# Antibody variants against a Y4mF family transcriptional regulator

A helical glutamine, flanked by a methionine and a serine, marked the site on the target, a Y4mF family transcriptional regulator from Paracoccaceae. The binder was an antibody Fv.

Target sequence: MIVDTNMTASSITSVSTAEELGRAIRARRLALGLHQADVAMQSGVSAPTVSAIENGKETARIGLVLQICRDLGLQITLST

Starting design: VH: QVQLQESGPGLVKPSQTLSLTCSFSGFSSSPDHDNFGWIRQPSGKGLEWLAYIFPEDRKSYNPSLKSRLTISKDTSKNQVSLKITSVTAADTAVYFCARVWLFTFDYWGQGTLVTVSS VL: DIQMTQSTSSLSASVGDRVTITCRASQRISNRLAWYQQKPGKAVKLLIYYASNLQSGVPSRFSGSGSGTDYTLTISSLQQEDFATYFCQQFLSIPWTFGQGTKLEIK

Here is the predicted structure of the unmutated complex.
């Protein structure tokens, strides 16, 4: 899974675990200057849900994870 | 391609209810997760935020108009609606709908003029 | 309510000039500020979000800066298509409010 940040110079990060993806999500939020509560409001989830996803919760609903990525302008791509 | 288009009555008489509809398309996410707002601009004047609607039917209204405003979303029709009751000449404006992203308005419709006149 | 003041209502400049538009909030807004471009007959365009982040598809000649109560939009080399009215908006608290606009005219 490849995460592309869209804010500054393009960067591509390879992620293979929920923990790696969670760290990429946190890094993006911090680069935007956002609080977890801001992301929660945008995505329609709770701040604890955002925190859990950022900390790599492996049982997080994939739909919510993808929603948060989209709301932060993270593009997820698959490569073979 | 994200698109928003306002539709409204054009002309409304004082004391009537103004009903506006915004049709949206081209969003890559689930319609249930897209956030919308309404903004108006009287001729030659500044922008005034009216309302937003966020997921889980979380709504907010400008306090100066709150008693007269109702915002709603119908995801099955890809529409957001705004009603303004008891209109007066002060409600004459161009009305915009916009998507809310990170608490900003990242895509706007072209706007629709509503004139309140006898 | 947080009032947003754009002290300059109209500004004239030439193509190629560096232009700076200012916006002041009546209280600290913690970079919860956006800049918009409005042209007659066209949809309003988001330029800058969270005070300094350039929106996708916006030319790199646009930039935002500032903190606390004082914020600026800068166009580093003005182009003919940059004729427009520019608004700031705060989103720290409800009601979300806009500056009254700065109309940029080319000499």

No binding was measured for this work, and every structure and effect described was a computed prediction. Residues were numbered sequentially along each chain, without an antibody numbering scheme. Each mutant was built from and compared with the template, the best design up to that point.

## Heavy-chain V100G

Predicted affinity after heavy-chain V100G was essentially unchanged, and the template was kept. Valine and glycine alike only grazed target Gln42 from this CDR-H3 position. Heavy-chain Asn35 and Tyr52 gained hydrogen bonds to Gln42, and packing against it passed from heavy-chain Phe54 to Pro55, while light-chain Arg32 lost its salt bridge to target Asp38. These shifts may have offset one another.

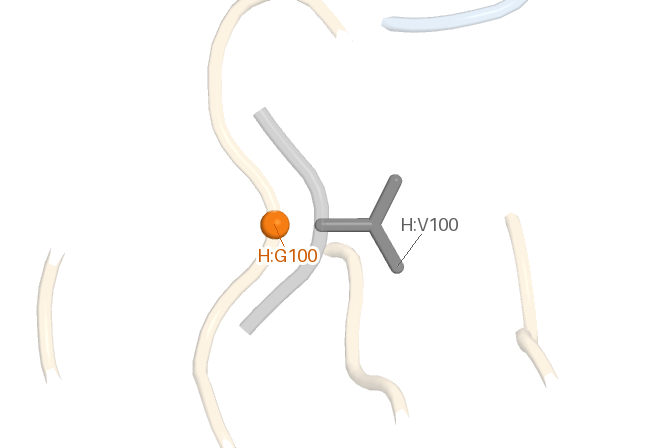
Heavy-chain V100G, with the old side chain gray and the new one orange; target residues, blue in close-ups, were too distant to draw. Dashes in these pictures mark polar contacts in a single prediction; a bond that most other predictions lack is treated as absent in the text.

## Heavy-chain F54T and light-chain S56Y

The binder with heavy-chain F54T and light-chain S56Y was a weaker predicted hit than the template. Phe54 in CDR-H2 had rested against target Met41 and Gln42, whereas Ser56 in CDR-L2 scarcely reached target Asn6. The mutant could not be placed reliably. Loss of the aromatic surface was a plausible cause, although neither edit was tested alone.

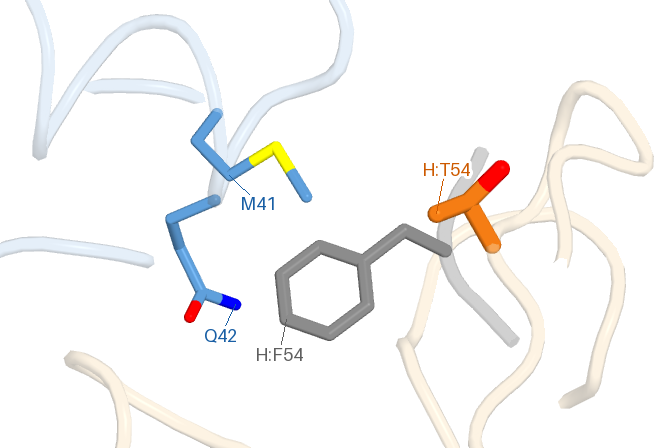
Heavy-chain F54T, laid onto the earlier design's pose, with target Met41 and Gln42.

## Heavy-chain N35D and light-chain Y50F

In the predictions, heavy-chain N35D with light-chain Y50F appeared to compromise binding severely. Asn35 in CDR-H1 had hydrogen-bonded to the backbone of target Gln42, and Tyr50 in CDR-L2 had lain against target Leu34. No dependable pose emerged. Aspartate adds a charge and lacks the amide donor, which may have mattered, as might the missing tyrosine hydroxyl.

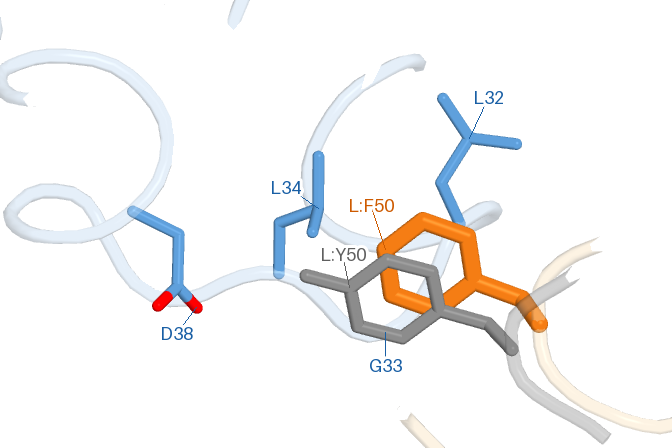
Light-chain Y50F with target Leu32, Gly33, Leu34 and Asp38.

## Heavy-chain N35V

Computed affinity after heavy-chain N35V was reduced. The new contacts were uncertain, but a valine side chain cannot reproduce the hydrogen bond to the backbone of target Gln42. This single edit suggested that the position needed its polar amide.

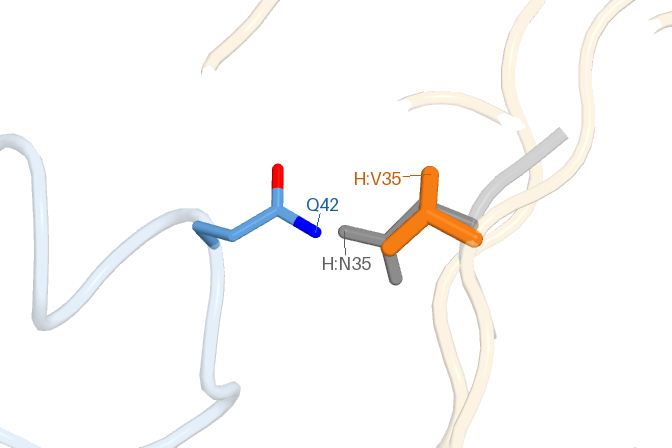
Heavy-chain N35V beside target Gln42.

## Heavy-chain W101L and light-chain R32Q

The mutant carrying heavy-chain W101L and light-chain R32Q was a weaker modelled hit than the template. Trp101 in CDR-H3 had pressed against target Asp71 and hydrogen-bonded to its backbone, while Arg32 in CDR-L1 had formed a salt bridge with target Asp38. The pose was unresolved, and removal of either the indole or the positive charge could have been responsible.

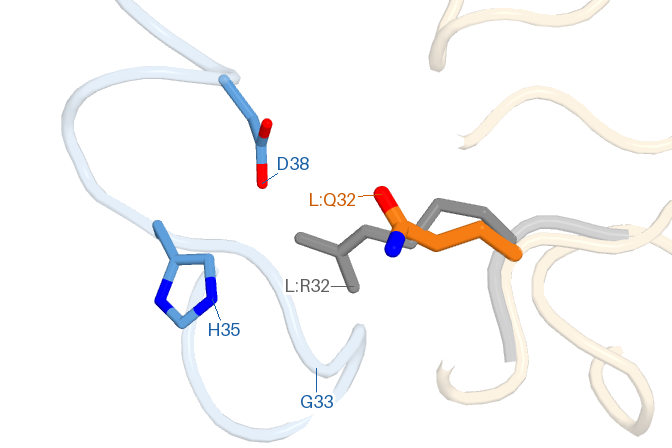
Light-chain R32Q, superposed on the earlier design's pose, with target Gly33, His35 and Asp38.

## Heavy-chain F54D and E56D

By computation, heavy-chain F54D with E56D appeared to impair binding greatly. In CDR-H2, Phe54 had covered target Met41 and Gln42, and Glu56 had only brushed target Gly44. No credible placement was obtained. A carboxylate probably suited the nonpolar methionine poorly, although the two edits could not be separated.

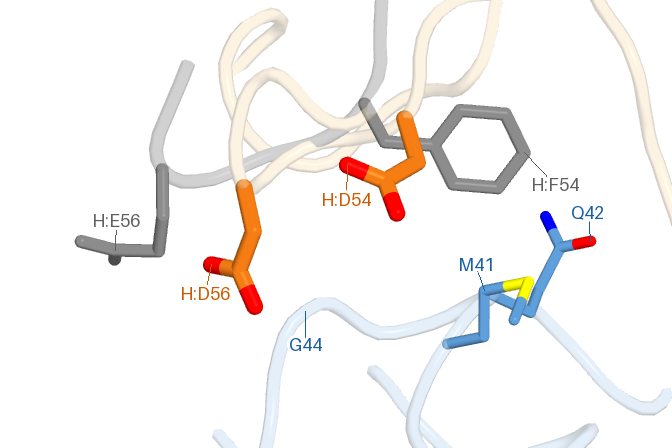
Heavy-chain F54D and E56D with target Met41, Gln42 and Gly44.

## Heavy-chain S29E

Expected affinity after heavy-chain S29E was about the same, and the edit was not retained. Ser29 in CDR-H1 had contacted target Arg70 through packing and a hydrogen bond. Glutamate made no persistent contact despite its complementary charge, suggesting that the serine's interaction was dispensable.

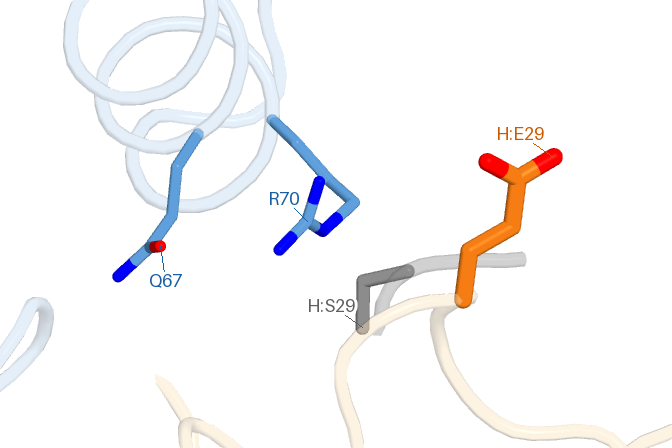
Heavy-chain S29E with target Gln67 and Arg70.

## Heavy-chain S29V and W101H

The binder with heavy-chain S29V and W101H was a far weaker predicted hit than the template. The original residues had engaged target Arg70 and Asp71, respectively, and their replacements could not be located with confidence. Because heavy-chain position 29 had tolerated glutamate, the smaller ring at 101 was the likelier, though unproven, cause.

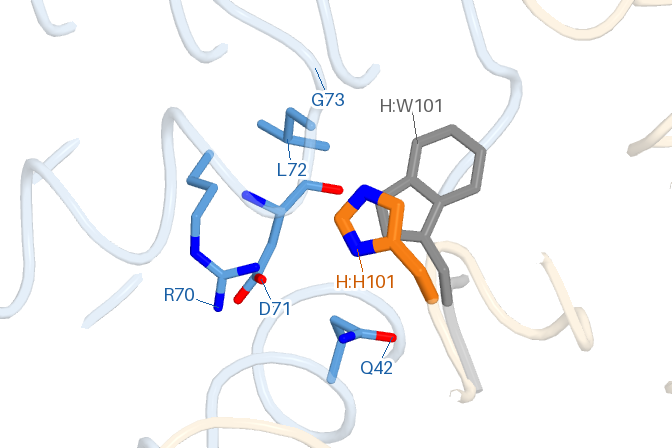
Heavy-chain W101H, laid onto the earlier design's pose, with target Gln42 and Arg70 through Gly73.

## Heavy-chain R58V

As modelled, heavy-chain R58V appeared neutral for binding, and the template stood. Valine preserved this CDR-H2 position's packing against target Met41, so that contact did not seem to require a charge. Heavy-chain Pro55, Leu102 and Phe103 gained packing with target Gln42, Leu32 and Leu34, respectively, while light-chain Arg32 lost its salt bridge.

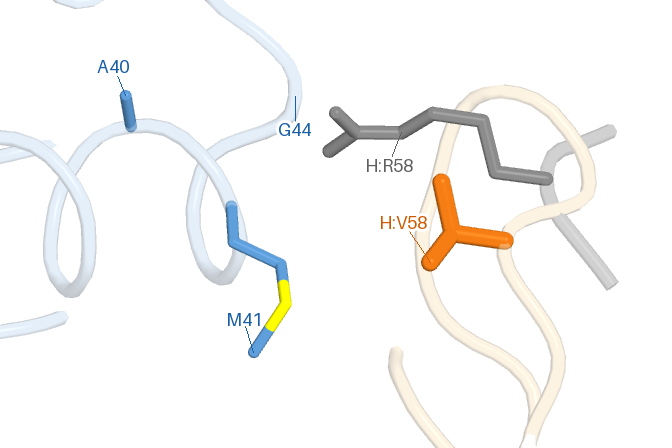
Heavy-chain R58V with target Ala40, Met41 and Gly44.

## Heavy-chain L102F

Predicted affinity after heavy-chain L102F improved, and this mutant became the template. Leucine at this CDR-H3 position had offered a backbone hydrogen bond to target Gln42. Phenylalanine kept it and also nestled against target Leu34, Asp38, Val39, Gln42, Asp71 and Leu72. The broad ring apparently filled a partly hydrophobic recess that leucine had left unused.

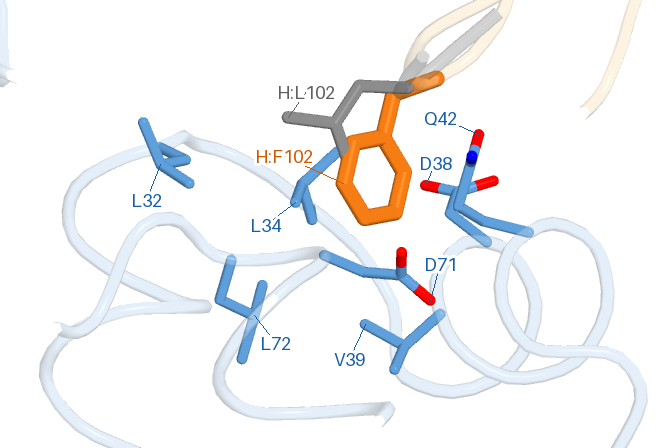
Heavy-chain L102F among target Leu32, Leu34, Asp38, Val39, Gln42, Asp71 and Leu72.

## Heavy-chain V100E and F102I

The mutant with heavy-chain V100E and F102I was a much weaker computed hit than the new template. Both original residues had hydrogen-bonded to target Gln42 through their backbones. With no trustworthy pose, two explanations remained plausible: isoleucine gave up the ring's extensive packing, or glutamate introduced an unwelcome charge at a site containing target Asp38 and Asp71.

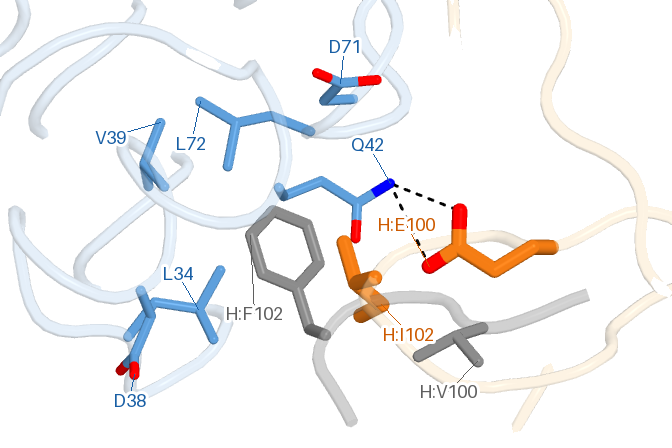
Heavy-chain V100E and F102I with target Leu34, Asp38, Val39, Gln42, Asp71 and Leu72.

## Heavy-chain R58W

In the calculations, heavy-chain R58W appeared to compromise binding. In this template, Arg58 both lay against target Met41 and hydrogen-bonded to its backbone, whereas tryptophan kept only the packing. Since valine had been tolerated earlier, the indole's bulk may have mattered alongside the lost bond.

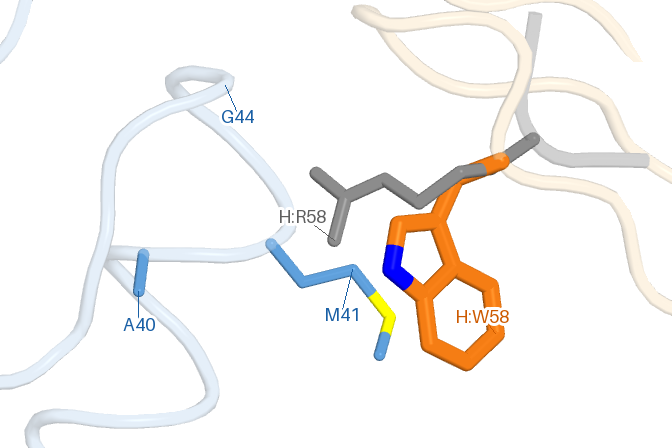
Heavy-chain R58W with target Ala40, Met41 and Gly44.

## Heavy-chain N35L and light-chain Y50W

Modelled affinity after heavy-chain N35L and light-chain Y50W was sharply reduced. Asn35 had hydrogen-bonded to both the backbone and side chain of target Gln42, and Tyr50 had contacted target Leu34. The mutant's placement was uncertain. The result fitted the earlier losses on replacing this asparagine, although crowding by tryptophan could have contributed.

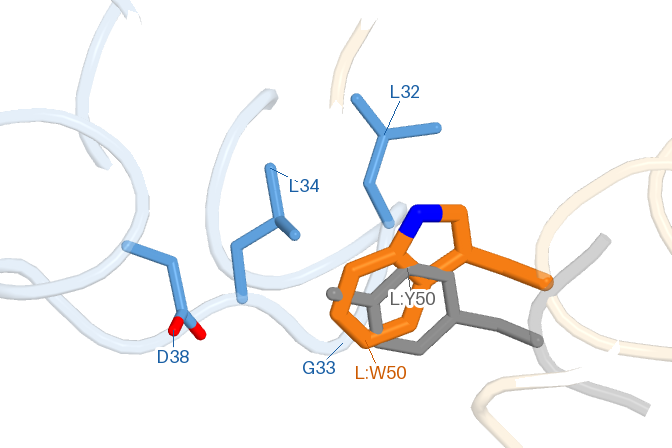
Light-chain Y50W with target Leu32, Gly33, Leu34 and Asp38.

## Heavy-chain E56G and light-chain F91L

The binder with heavy-chain E56G and light-chain F91L was a stronger predicted hit, and both edits entered the template. Glu56 had only skimmed target Gly44, and glycine made no lasting contact. Position 91 in CDR-L3 had no stable target contact before or after, while light-chain Arg32 lost a hydrogen bond to target His35. These contacts did not explain the gain.

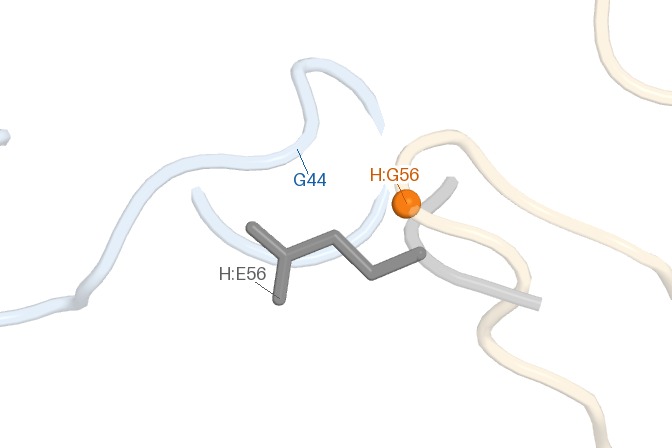
Heavy-chain E56G beside target Gly44.

## Heavy-chain R58K and light-chain W96T

According to the predictions, heavy-chain R58K with light-chain W96T appeared to boost binding, and both were retained. Arg58 had hydrogen-bonded to the backbone of target Ala40 and leaned on Met41, which lysine hardly reached. Neither residue at position 96 in CDR-L3 engaged the target consistently. The contacts left the improvement unexplained, and neither edit could be credited alone.

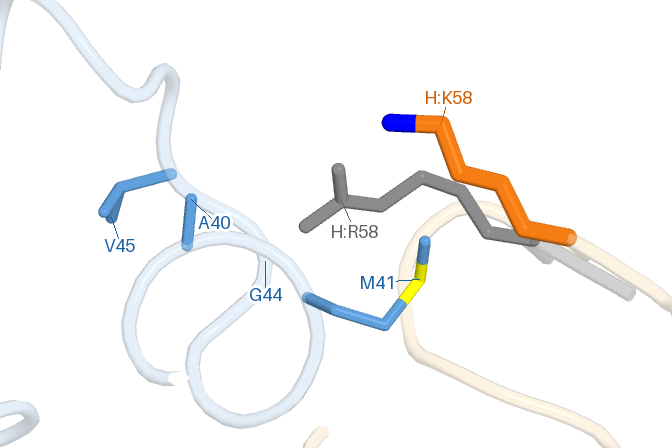
Heavy-chain R58K with target Ala40, Met41, Gly44 and Val45.

## Heavy-chain E56G, R58K and L102F with light-chain F91L and W96T

The best design combined these five edits. It ranked far above the start, and its interface was predicted with confidence.

Final design: VH: QVQLQESGPGLVKPSQTLSLTCSFSGFSSSPDHDNFGWIRQPSGKGLEWLAYIFPGDKKSYNPSLKSRLTISKDTSKNQVSLKITSVTAADTAVYFCARVWFFTFDYWGQGTLVTVSS VL: DIQMTQSTSSLSASVGDRVTITCRASQRISNRLAWYQQKPGKAVKLLIYYASNLQSGVPSRFSGSGSGTDYTLTISSLQQEDFATYFCQQLLSIPTTFGQGTKLEIK

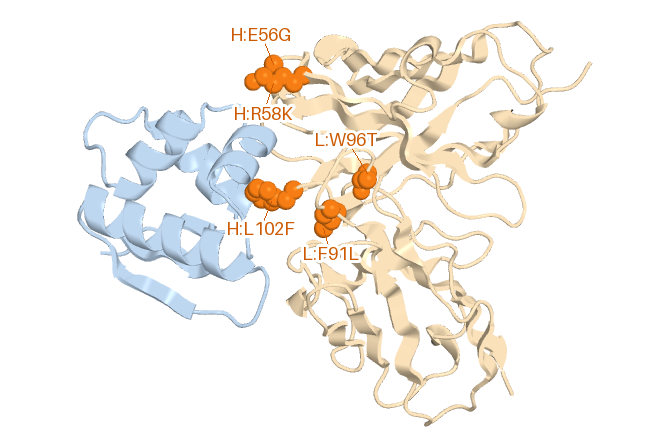
The final complex, with the target pale blue, the binder pale orange and side chains differing from the start as orange spheres.

## What the predictions favored

The predictions favored a binder organized around target Gln42, held by the amide of heavy-chain Asn35 and the backbones of heavy-chain Val100 and Phe102. The phenyl ring at 102, set among target Leu34, Val39 and Leu72, gave the only gain traceable to a single edit.

Other aromatic residues surrounded this center. Heavy-chain Phe54 and Phe103 covered target Met41, and heavy-chain Trp101 met target Met7 and Leu32 while hydrogen-bonding to the Asp71 backbone. Light-chain Tyr49 and Tyr50 lay against target Leu32 and Leu34, respectively. Light-chain Arg32 supplied a positive partner for target Asp38, although comparable mutants lacked that bridge.

The predictions disfavored valine at heavy-chain 35 and tryptophan at heavy-chain 58. Paired edits argued, less directly, against other replacements of heavy-chain Asn35, against shrinking the aromatics at heavy-chain 54, 101 and 102, and against acidic side chains at heavy-chain 35, 54 and 100.